The target is a bacterial cytotoxin.

Target sequence: MEFIFTDRFKKSYKKLSKDEQKALHKKLSLMSRNTHHPSLRTKKVQGTNDIFECSVSMSIRMTWKYDRESIVLRVVGKHDEVLKNP

Starting antibody Fv, with heavy (HC) and light (LC) chains each numbered sequentially: VH: QVQLVQSGAEVKKPGSSVKVSCRASGGAFSDYTYSWVRQAPGQGLEWMGGITPLFGITHYAQKFQGRVTITADASTSTAYMELSSLRSEDTAVYYCARSRYGYASDEGGSSSKFDYWGQGTLVTVSS VL: AIRMTQSPSSVSASVGDRVTITCRASQSVDEALAWYQQKPGKAPKLLIYSAGILRSGVPSRFSGSGSGTDFTLTISSLQPEDFATYYCQQRYSYPYTFGPGTKVDIK

Predicted complex (target, then binder):
Amino acid sequence: MEFIFTDRFKKSYKKLSKDEQKALHKKLSLMSRNTHHPSLRTKKVQGTNDIFECSVSMSIRMTWKYDRESIVLRVVGKHDEVLKNP
Amino acid sequence: QVQLVQSGAEVKKPGSSVKVSCRASGGAFSDYTYSWVRQAPGQGLEWMGGITPLFGITHYAQKFQGRVTITADASTSTAYMELSSLRSEDTAVYYCARSRYGYASDEGGSSSKFDYWGQGTLVTVSS
Amino acid sequence: AIRMTQSPSSVSASVGDRVTITCRASQSVDEALAWYQQKPGKAPKLLIYSAGILRSGVPSRFSGSGSGTDFTLTISSLQPEDFATYYCQQRYSYPYTFGPGTKVDIK
């Protein structure tokens, strides 16, 4: 499945530290091979029908949804910020 | 609107390497996945590998692992495929390709998907 | 890697014929299957993505169906411009393998 990068995701990515960006790149590489890779800790966001979250690091989360054959990346950031609008 | 323009045909000796370029013009470059696909004369399509330039995420078909290197240069909007240790069976047309959905990347979902293919680059490997 | 097969390998057909091409994956690819048309000396051209969605500008005589492992491409009434080779491709997981192709020739 290919990634689709939303404008919101790209803006939130640019706010990450270099170390956080490196952690994200590793998780995106795993996700591109298997969205259910154990280290992602993939789960559905409560209160949504189709939004998923995964762990990038201890404090950093990423949200995404499936669009048939693609993975739409929505936002990356601190857990509290992501929960406000996943 | 985006066009993928590839470098010209090449004739190579066995054991050498080839590096084919694919320049994206008329549109965005970095946040799409670019694939490399080859076709030997009279044969089918063979997926070789791909890159997502924004993150440098690469994938390779196992057949080419260790011989193929796929890179990108965002400053020139160009993807590259390098194949080393060339053999006669590497004689093929090499294509670059990418996909795009027909609307903005905000929410996902799509009214239509479009593919973009380069014109192909013939690589001939002969003694 | 997911192996892809196509049937038939070739077909001779007349203008106006209904042509059906099948594609099988060695494991489930859900709906992540594309169909391409290729004419000699040209790059492939996307017809159908996500198993059954026509790319914009593709004539409605083309249709696709299936999910999981078994897929079909149908041309309801073959036209002169449809003589080409047709490839399926799974886009579920890397490597994005192609089927071996089906050549549609004029009878």

All structures and changes in binding described here come from calculation, not experiment.

## Trial 1: HC Thr52 to Ala

HC Thr52, in CDR-H2, packs against target Phe5. With Ala in its place, computed binding falls far below that of the reference, the best design so far and for now the starting Fv. No reliable complex emerges, perhaps because a lone methyl group covers too little of the ring.

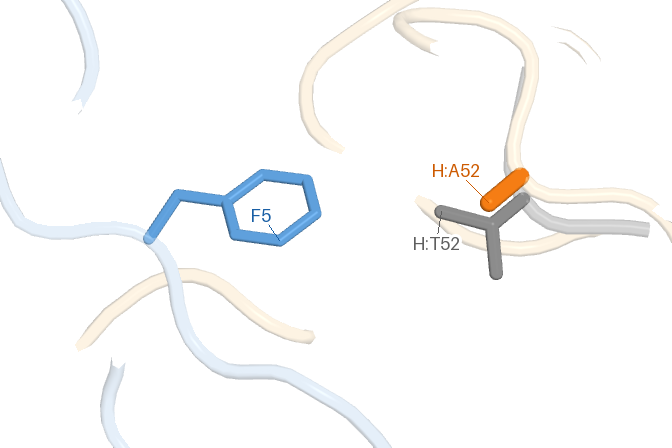
HC Thr52 to Ala beside target Phe5, with the old side chain gray, the new one orange and target residues blue. Throughout, dashed lines are the polar contacts of just the one model drawn; the text goes by what most predictions agree on, which may be fewer bonds.

## Trial 2: HC Ser110 to Asp

HC Ser110, in CDR-H3, only grazes target Asp67. Asp is strongly disfavored by the calculation. The binder's placement becomes uncertain, and repulsion between neighboring carboxylates is a likely cause.

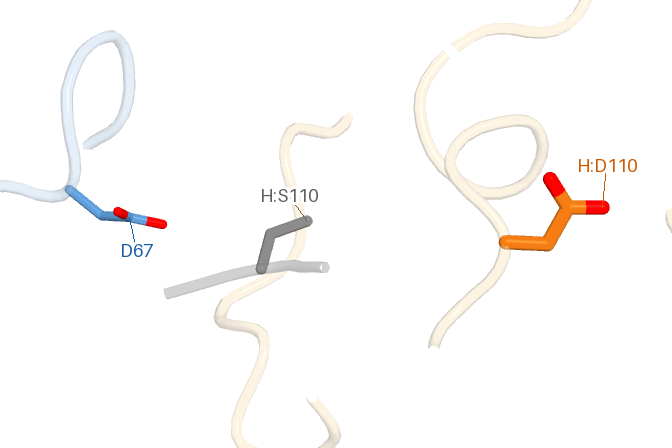
HC Ser110 to Asp near target Asp67, with the variant overlaid on the reference pose.

## Trial 3: HC Ile57 to Ala

HC Ile57, in CDR-H2, rests on the helical target residues Leu28 and Ser29. Shortening it to Ala is predicted to impair binding severely. The model settles on no dependable pose, suggesting that this helix needs more nonpolar cover than Ala supplies.

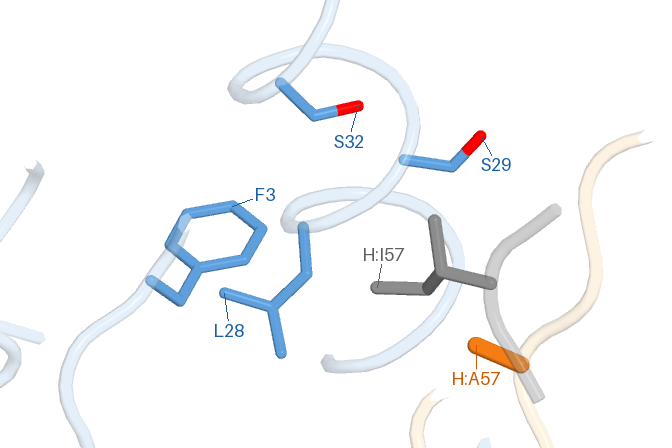
HC Ile57 to Ala with target Phe3, Leu28, Ser29 and Ser32.

## Trial 4: LC Tyr49 to Leu

LC Tyr49 is a framework residue that brushes target Glu69. With Leu, computed binding goes down. That light touch persists, but three links disappear: HC Tyr101 to target Ser70, HC Lys113 to target Glu69, and LC Arg91 to the backbone of target Met1. The tyrosine may help by supporting the surrounding loops.

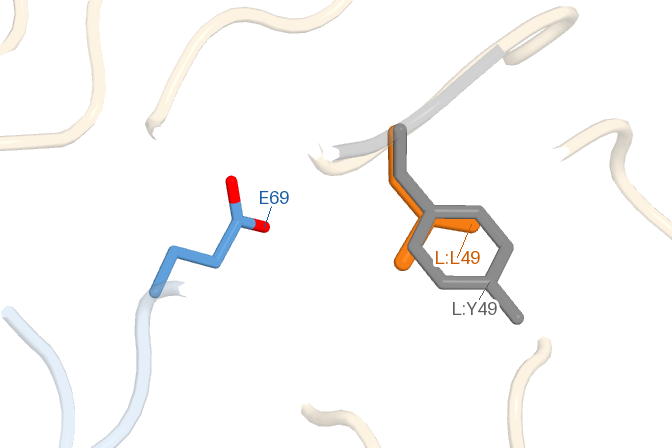
LC Tyr49 to Leu beside target Glu69.

## Trial 5: LC Arg91 to Ile

LC Arg91, in CDR-L3, forms a salt bridge with target Glu2 and a backbone hydrogen bond with target Met1. The calculation heavily disfavors Ile and cannot place the variant with confidence. The mutation probably leaves an acidic patch without its positive partner.

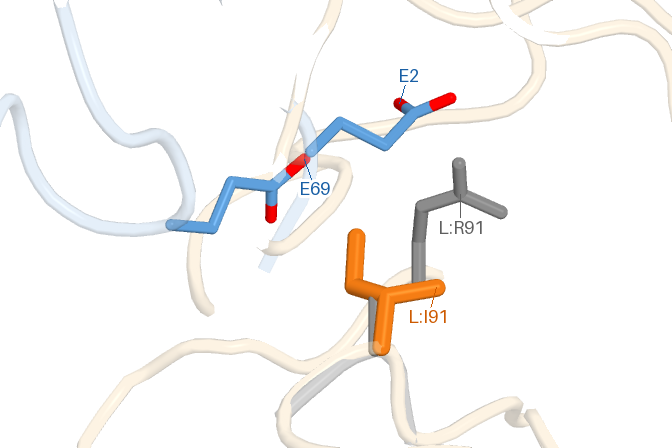
LC Arg91 to Ile near target Glu2 and Glu69, with the variant overlaid on the reference pose.

## Trial 6: HC Phe55 to Asp

HC Phe55, in CDR-H2, sits among target Phe5, Tyr13, His25 and Leu28. Computed binding drops steeply with Asp. No convincing complex forms, presumably because burying a charge in this largely hydrophobic pocket means stripping away its water for little return.

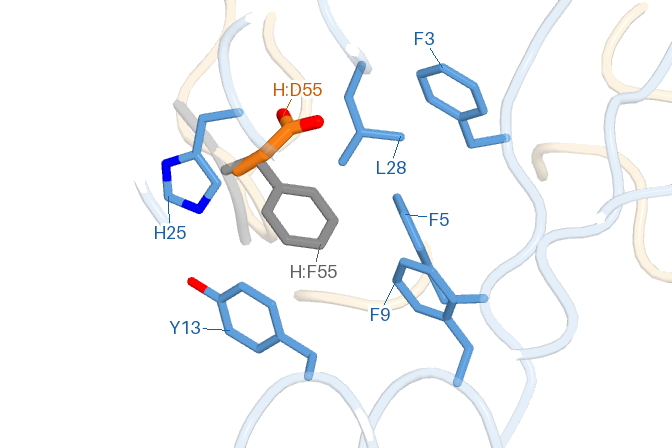
HC Phe55 to Asp among target Phe5, Tyr13, His25 and Leu28, with the variant overlaid on the reference pose.

## Trial 7: LC Tyr94 to Lys

LC Tyr94, in CDR-L3, lies against target Ser32. Lys is predicted to impair binding greatly. The docking is now uncertain, and a flexible, charged chain may be a poor substitute for the flat phenol ring.

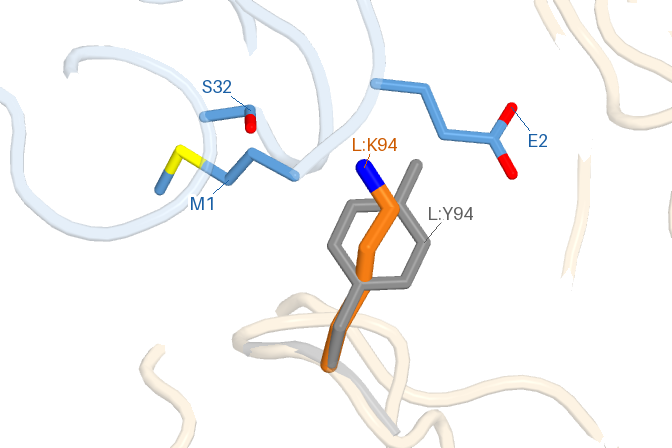
LC Tyr94 to Lys with target Met1, Glu2 and Ser32.

## Trial 8: HC Asp31 to Thr

HC Asp31, in CDR-H1, packs against target Phe5 and pairs with target Lys10. Thr sends computed binding sharply down. It keeps the packing but loses the salt bridge, and hydrogen bonds to target Met1, Glu69 and Ser70 vanish elsewhere. The charge pair seems to help hold the whole binder in position.

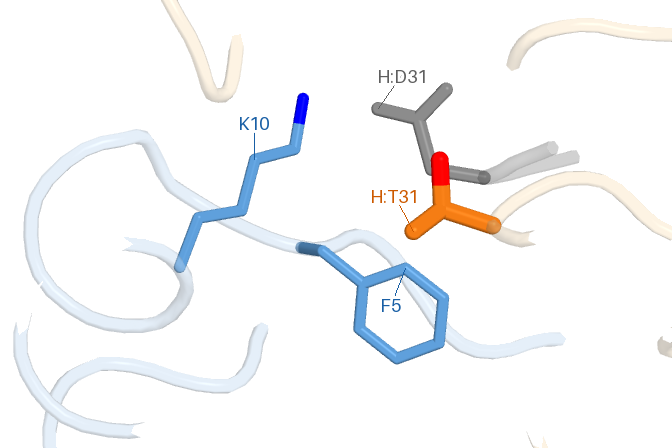
HC Asp31 to Thr beside target Phe5 and Lys10.

## Trial 9: HC Ser99 to Asp

HC Ser99, in CDR-H3, makes only marginal contact with target Glu2. Asp is disfavored by a wide margin in the calculation. There is no trustworthy pose to inspect, but as in trial 2, an acid beside an acid is the probable trouble.

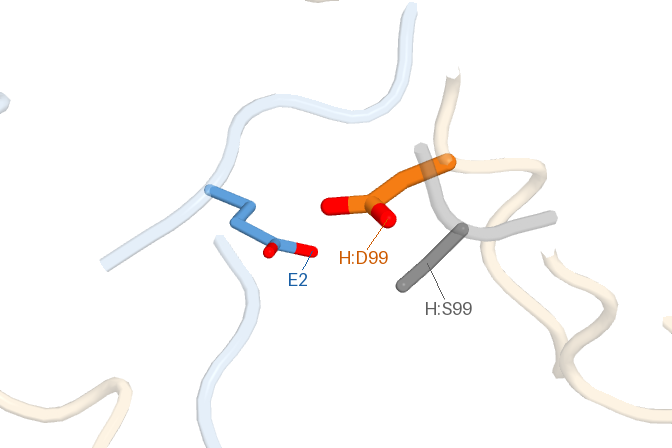
HC Ser99 to Asp near target Glu2.

## Trial 10: HC Phe55 to Gln

The reference still has HC Phe55 against target Phe5, Tyr13, His25 and Leu28. With Gln, computed binding goes far down. The complex is again poorly defined. Since Gln is neutral, the pocket appears to resist polar groups as well as charged ones.

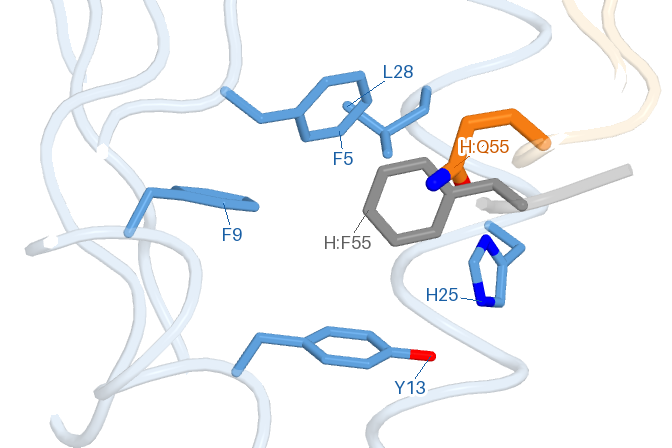
HC Phe55 to Gln among target Phe5, Tyr13, His25 and Leu28.

## Trial 11: LC Tyr96 to Phe

LC Tyr96, in CDR-L3, packs against target Met1 and hydrogen-bonds to its backbone. Removing the hydroxyl is predicted to improve binding, and this design becomes the reference. LC Phe96 contacts both target Met1 and Glu2, and HC Ile57 gains target Phe3, although LC Arg91 loses its backbone bond to target Met1. Closer packing apparently outweighs the lost hydrogen bonds.

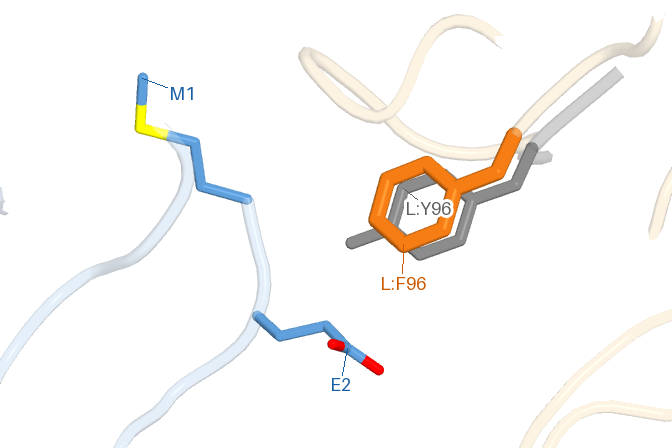
LC Tyr96 to Phe beside target Met1 and Glu2.

## Trial 12: HC Ser111 to Ala

HC Ser111, in CDR-H3, has no lasting contact with the target. Ala is disfavored by the calculation. It skims target Ile4 and Asp67, but these contacts do not explain the decline.

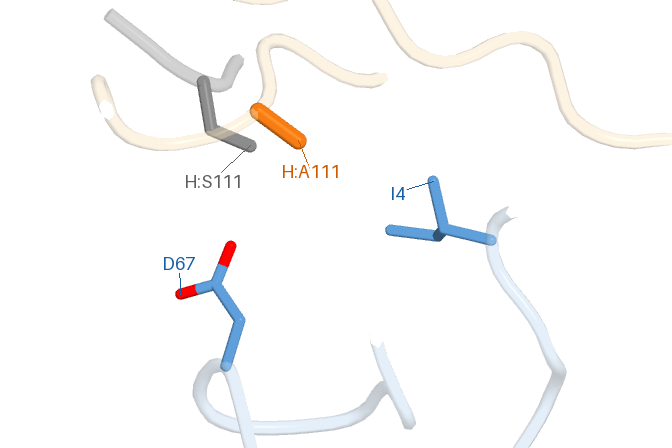
HC Ser111 to Ala near target Ile4 and Asp67.

## Trial 13: LC Phe96 to Ile

LC Phe96, carried forward from trial 11, packs against target Met1 and Glu2. Computed binding plunges with Ile. The binder adopts a different pose, in which the new residue makes no consistent target contact. Hydrophobicity alone seems insufficient here: both Tyr and Phe offer a flat ring that Ile lacks.

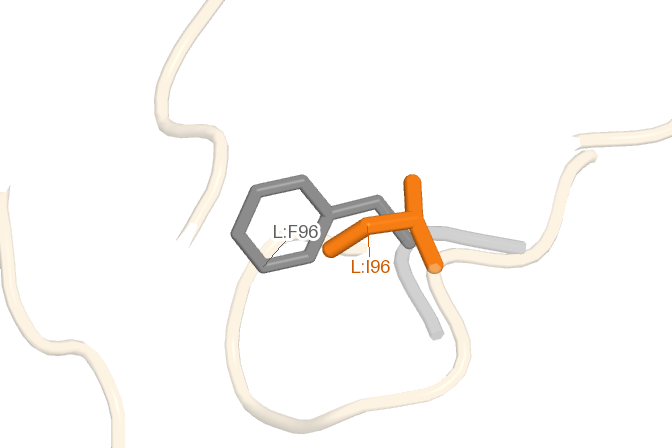
LC Phe96 to Ile, with the earlier binder overlaid on the new pose and no target residue near enough to draw.

## Trial 14: LC Tyr94 to Phe

In the current reference, LC Tyr94 lightly touches target Met1, Glu2 and Ser32. Phe is predicted to impair binding. It still brushes target Met1 and Ser32 but no longer Glu2. Together with trial 7, this suggests that both ring and hydroxyl contribute, though such faint contacts leave the mechanism unclear.

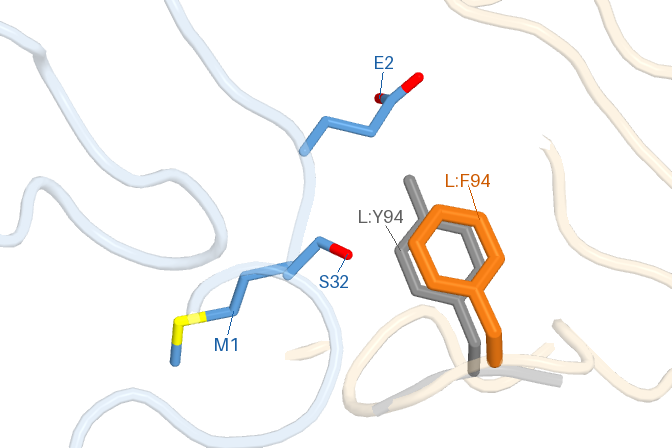
LC Tyr94 to Phe with target Met1, Glu2 and Ser32.

## Trial 15: HC Phe55 to Val

HC Phe55 still occupies the pocket of target Phe5, Tyr13, His25 and Leu28. With Val, computed binding goes up, and the mutation joins LC Phe96 in the reference.

Val keeps all these contacts except target Tyr13, which neighboring HC Leu54 takes over, adding a backbone hydrogen bond. HC Asp31 now packs against target Lys10, while HC Ile57 lets go of target Phe3. Unlike Asp and Gln, Val keeps the pocket nonpolar, and its smaller size may let the loop settle closer.

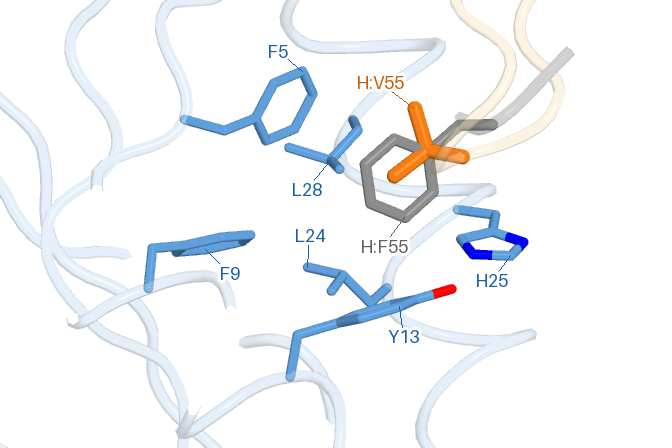
HC Phe55 to Val among target Phe5, Tyr13, His25 and Leu28.

## Trial 16: HC Ser111 to Ala

HC Ser111 still makes no regular target contact, and the mutation from trial 12 is now made alongside HC Val55. Computed binding is essentially unchanged, so Ser stays. Ala grazes target Asp67. HC Tyr101 and HC Glu107 gain hydrogen bonds to target Glu2 and Arg74, respectively, while HC Leu54 loses its bond to target Tyr13. These shifts may cancel, and the contrast with trial 12 suggests that a mutation's effect depends on its background.

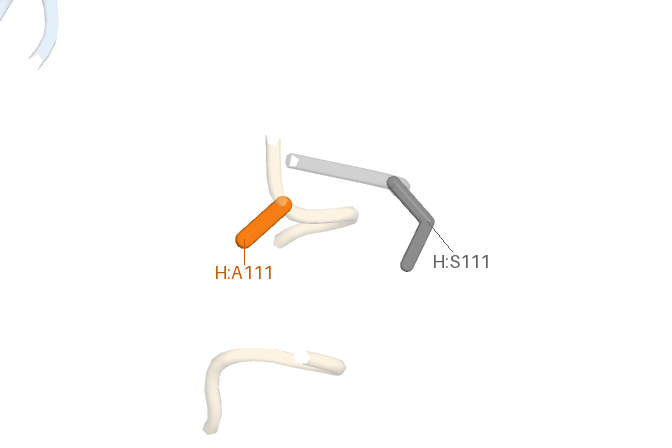
HC Ser111 to Ala, with no target residue close enough to show.

## Trial 17: LC Ile53 to Gln

LC Ile53, in CDR-L2, leans on target Arg68. The calculation is about indifferent to Gln, and the reference stands. Gln packs against the same arginine, so this loop contact appears to accept polar and nonpolar side chains alike.

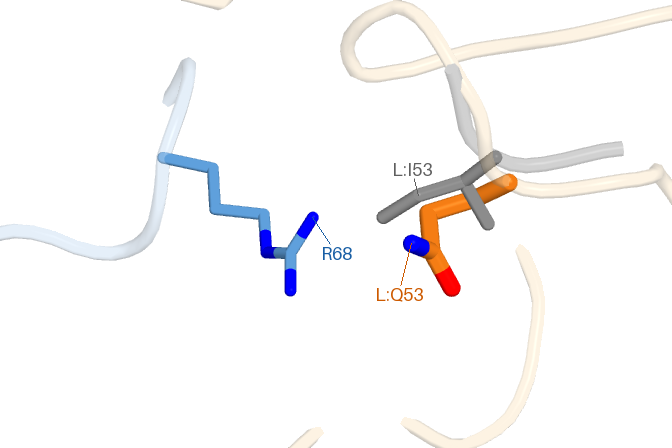
LC Ile53 to Gln beside target Arg68.

## What the target asks of a binder

The best design is that of trial 15, combining LC Tyr96 to Phe with HC Phe55 to Val. Its interface is modelled with confidence, and its predicted binding is far better than the starting Fv's.

Final sequence: VH: QVQLVQSGAEVKKPGSSVKVSCRASGGAFSDYTYSWVRQAPGQGLEWMGGITPLVGITHYAQKFQGRVTITADASTSTAYMELSSLRSEDTAVYYCARSRYGYASDEGGSSSKFDYWGQGTLVTVSS VL: AIRMTQSPSSVSASVGDRVTITCRASQSVDEALAWYQQKPGKAPKLLIYSAGILRSGVPSRFSGSGSGTDFTLTISSLQPEDFATYYCQQRYSYPFTFGPGTKVDIK

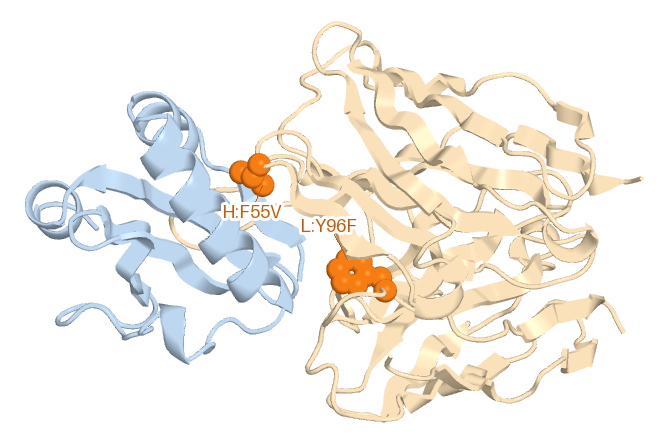
The final complex, with the target pale blue, the binder pale orange and the side chains changed from the start as orange spheres.

The predictions favor close, largely nonpolar packing over target Phe5, Tyr13, His25 and Leu28. HC Thr52, Leu54, Val55 and Ile57 provide it, with compact Val preferred to Phe at position 55. At the target's N-terminus, they favor an aromatic ring at LC 96, Phe over Tyr, while LC 94 does best with Tyr.

They also favor complementary charges: HC Asp31 against target Lys10, and LC Arg91 against target Glu2 and Glu69. The final model adds to these the salt bridges of HC Lys113 with target Glu69 and LC Glu31 with target Arg68, though neither binder residue was mutated.

The calculations argue against polar residues at HC 55, Ala at HC 52 or 57, and Leu in place of framework LC Tyr49. They also disfavor Asp at HC 99 and 110, where even a residue that scarcely meets the target can bring like charges together.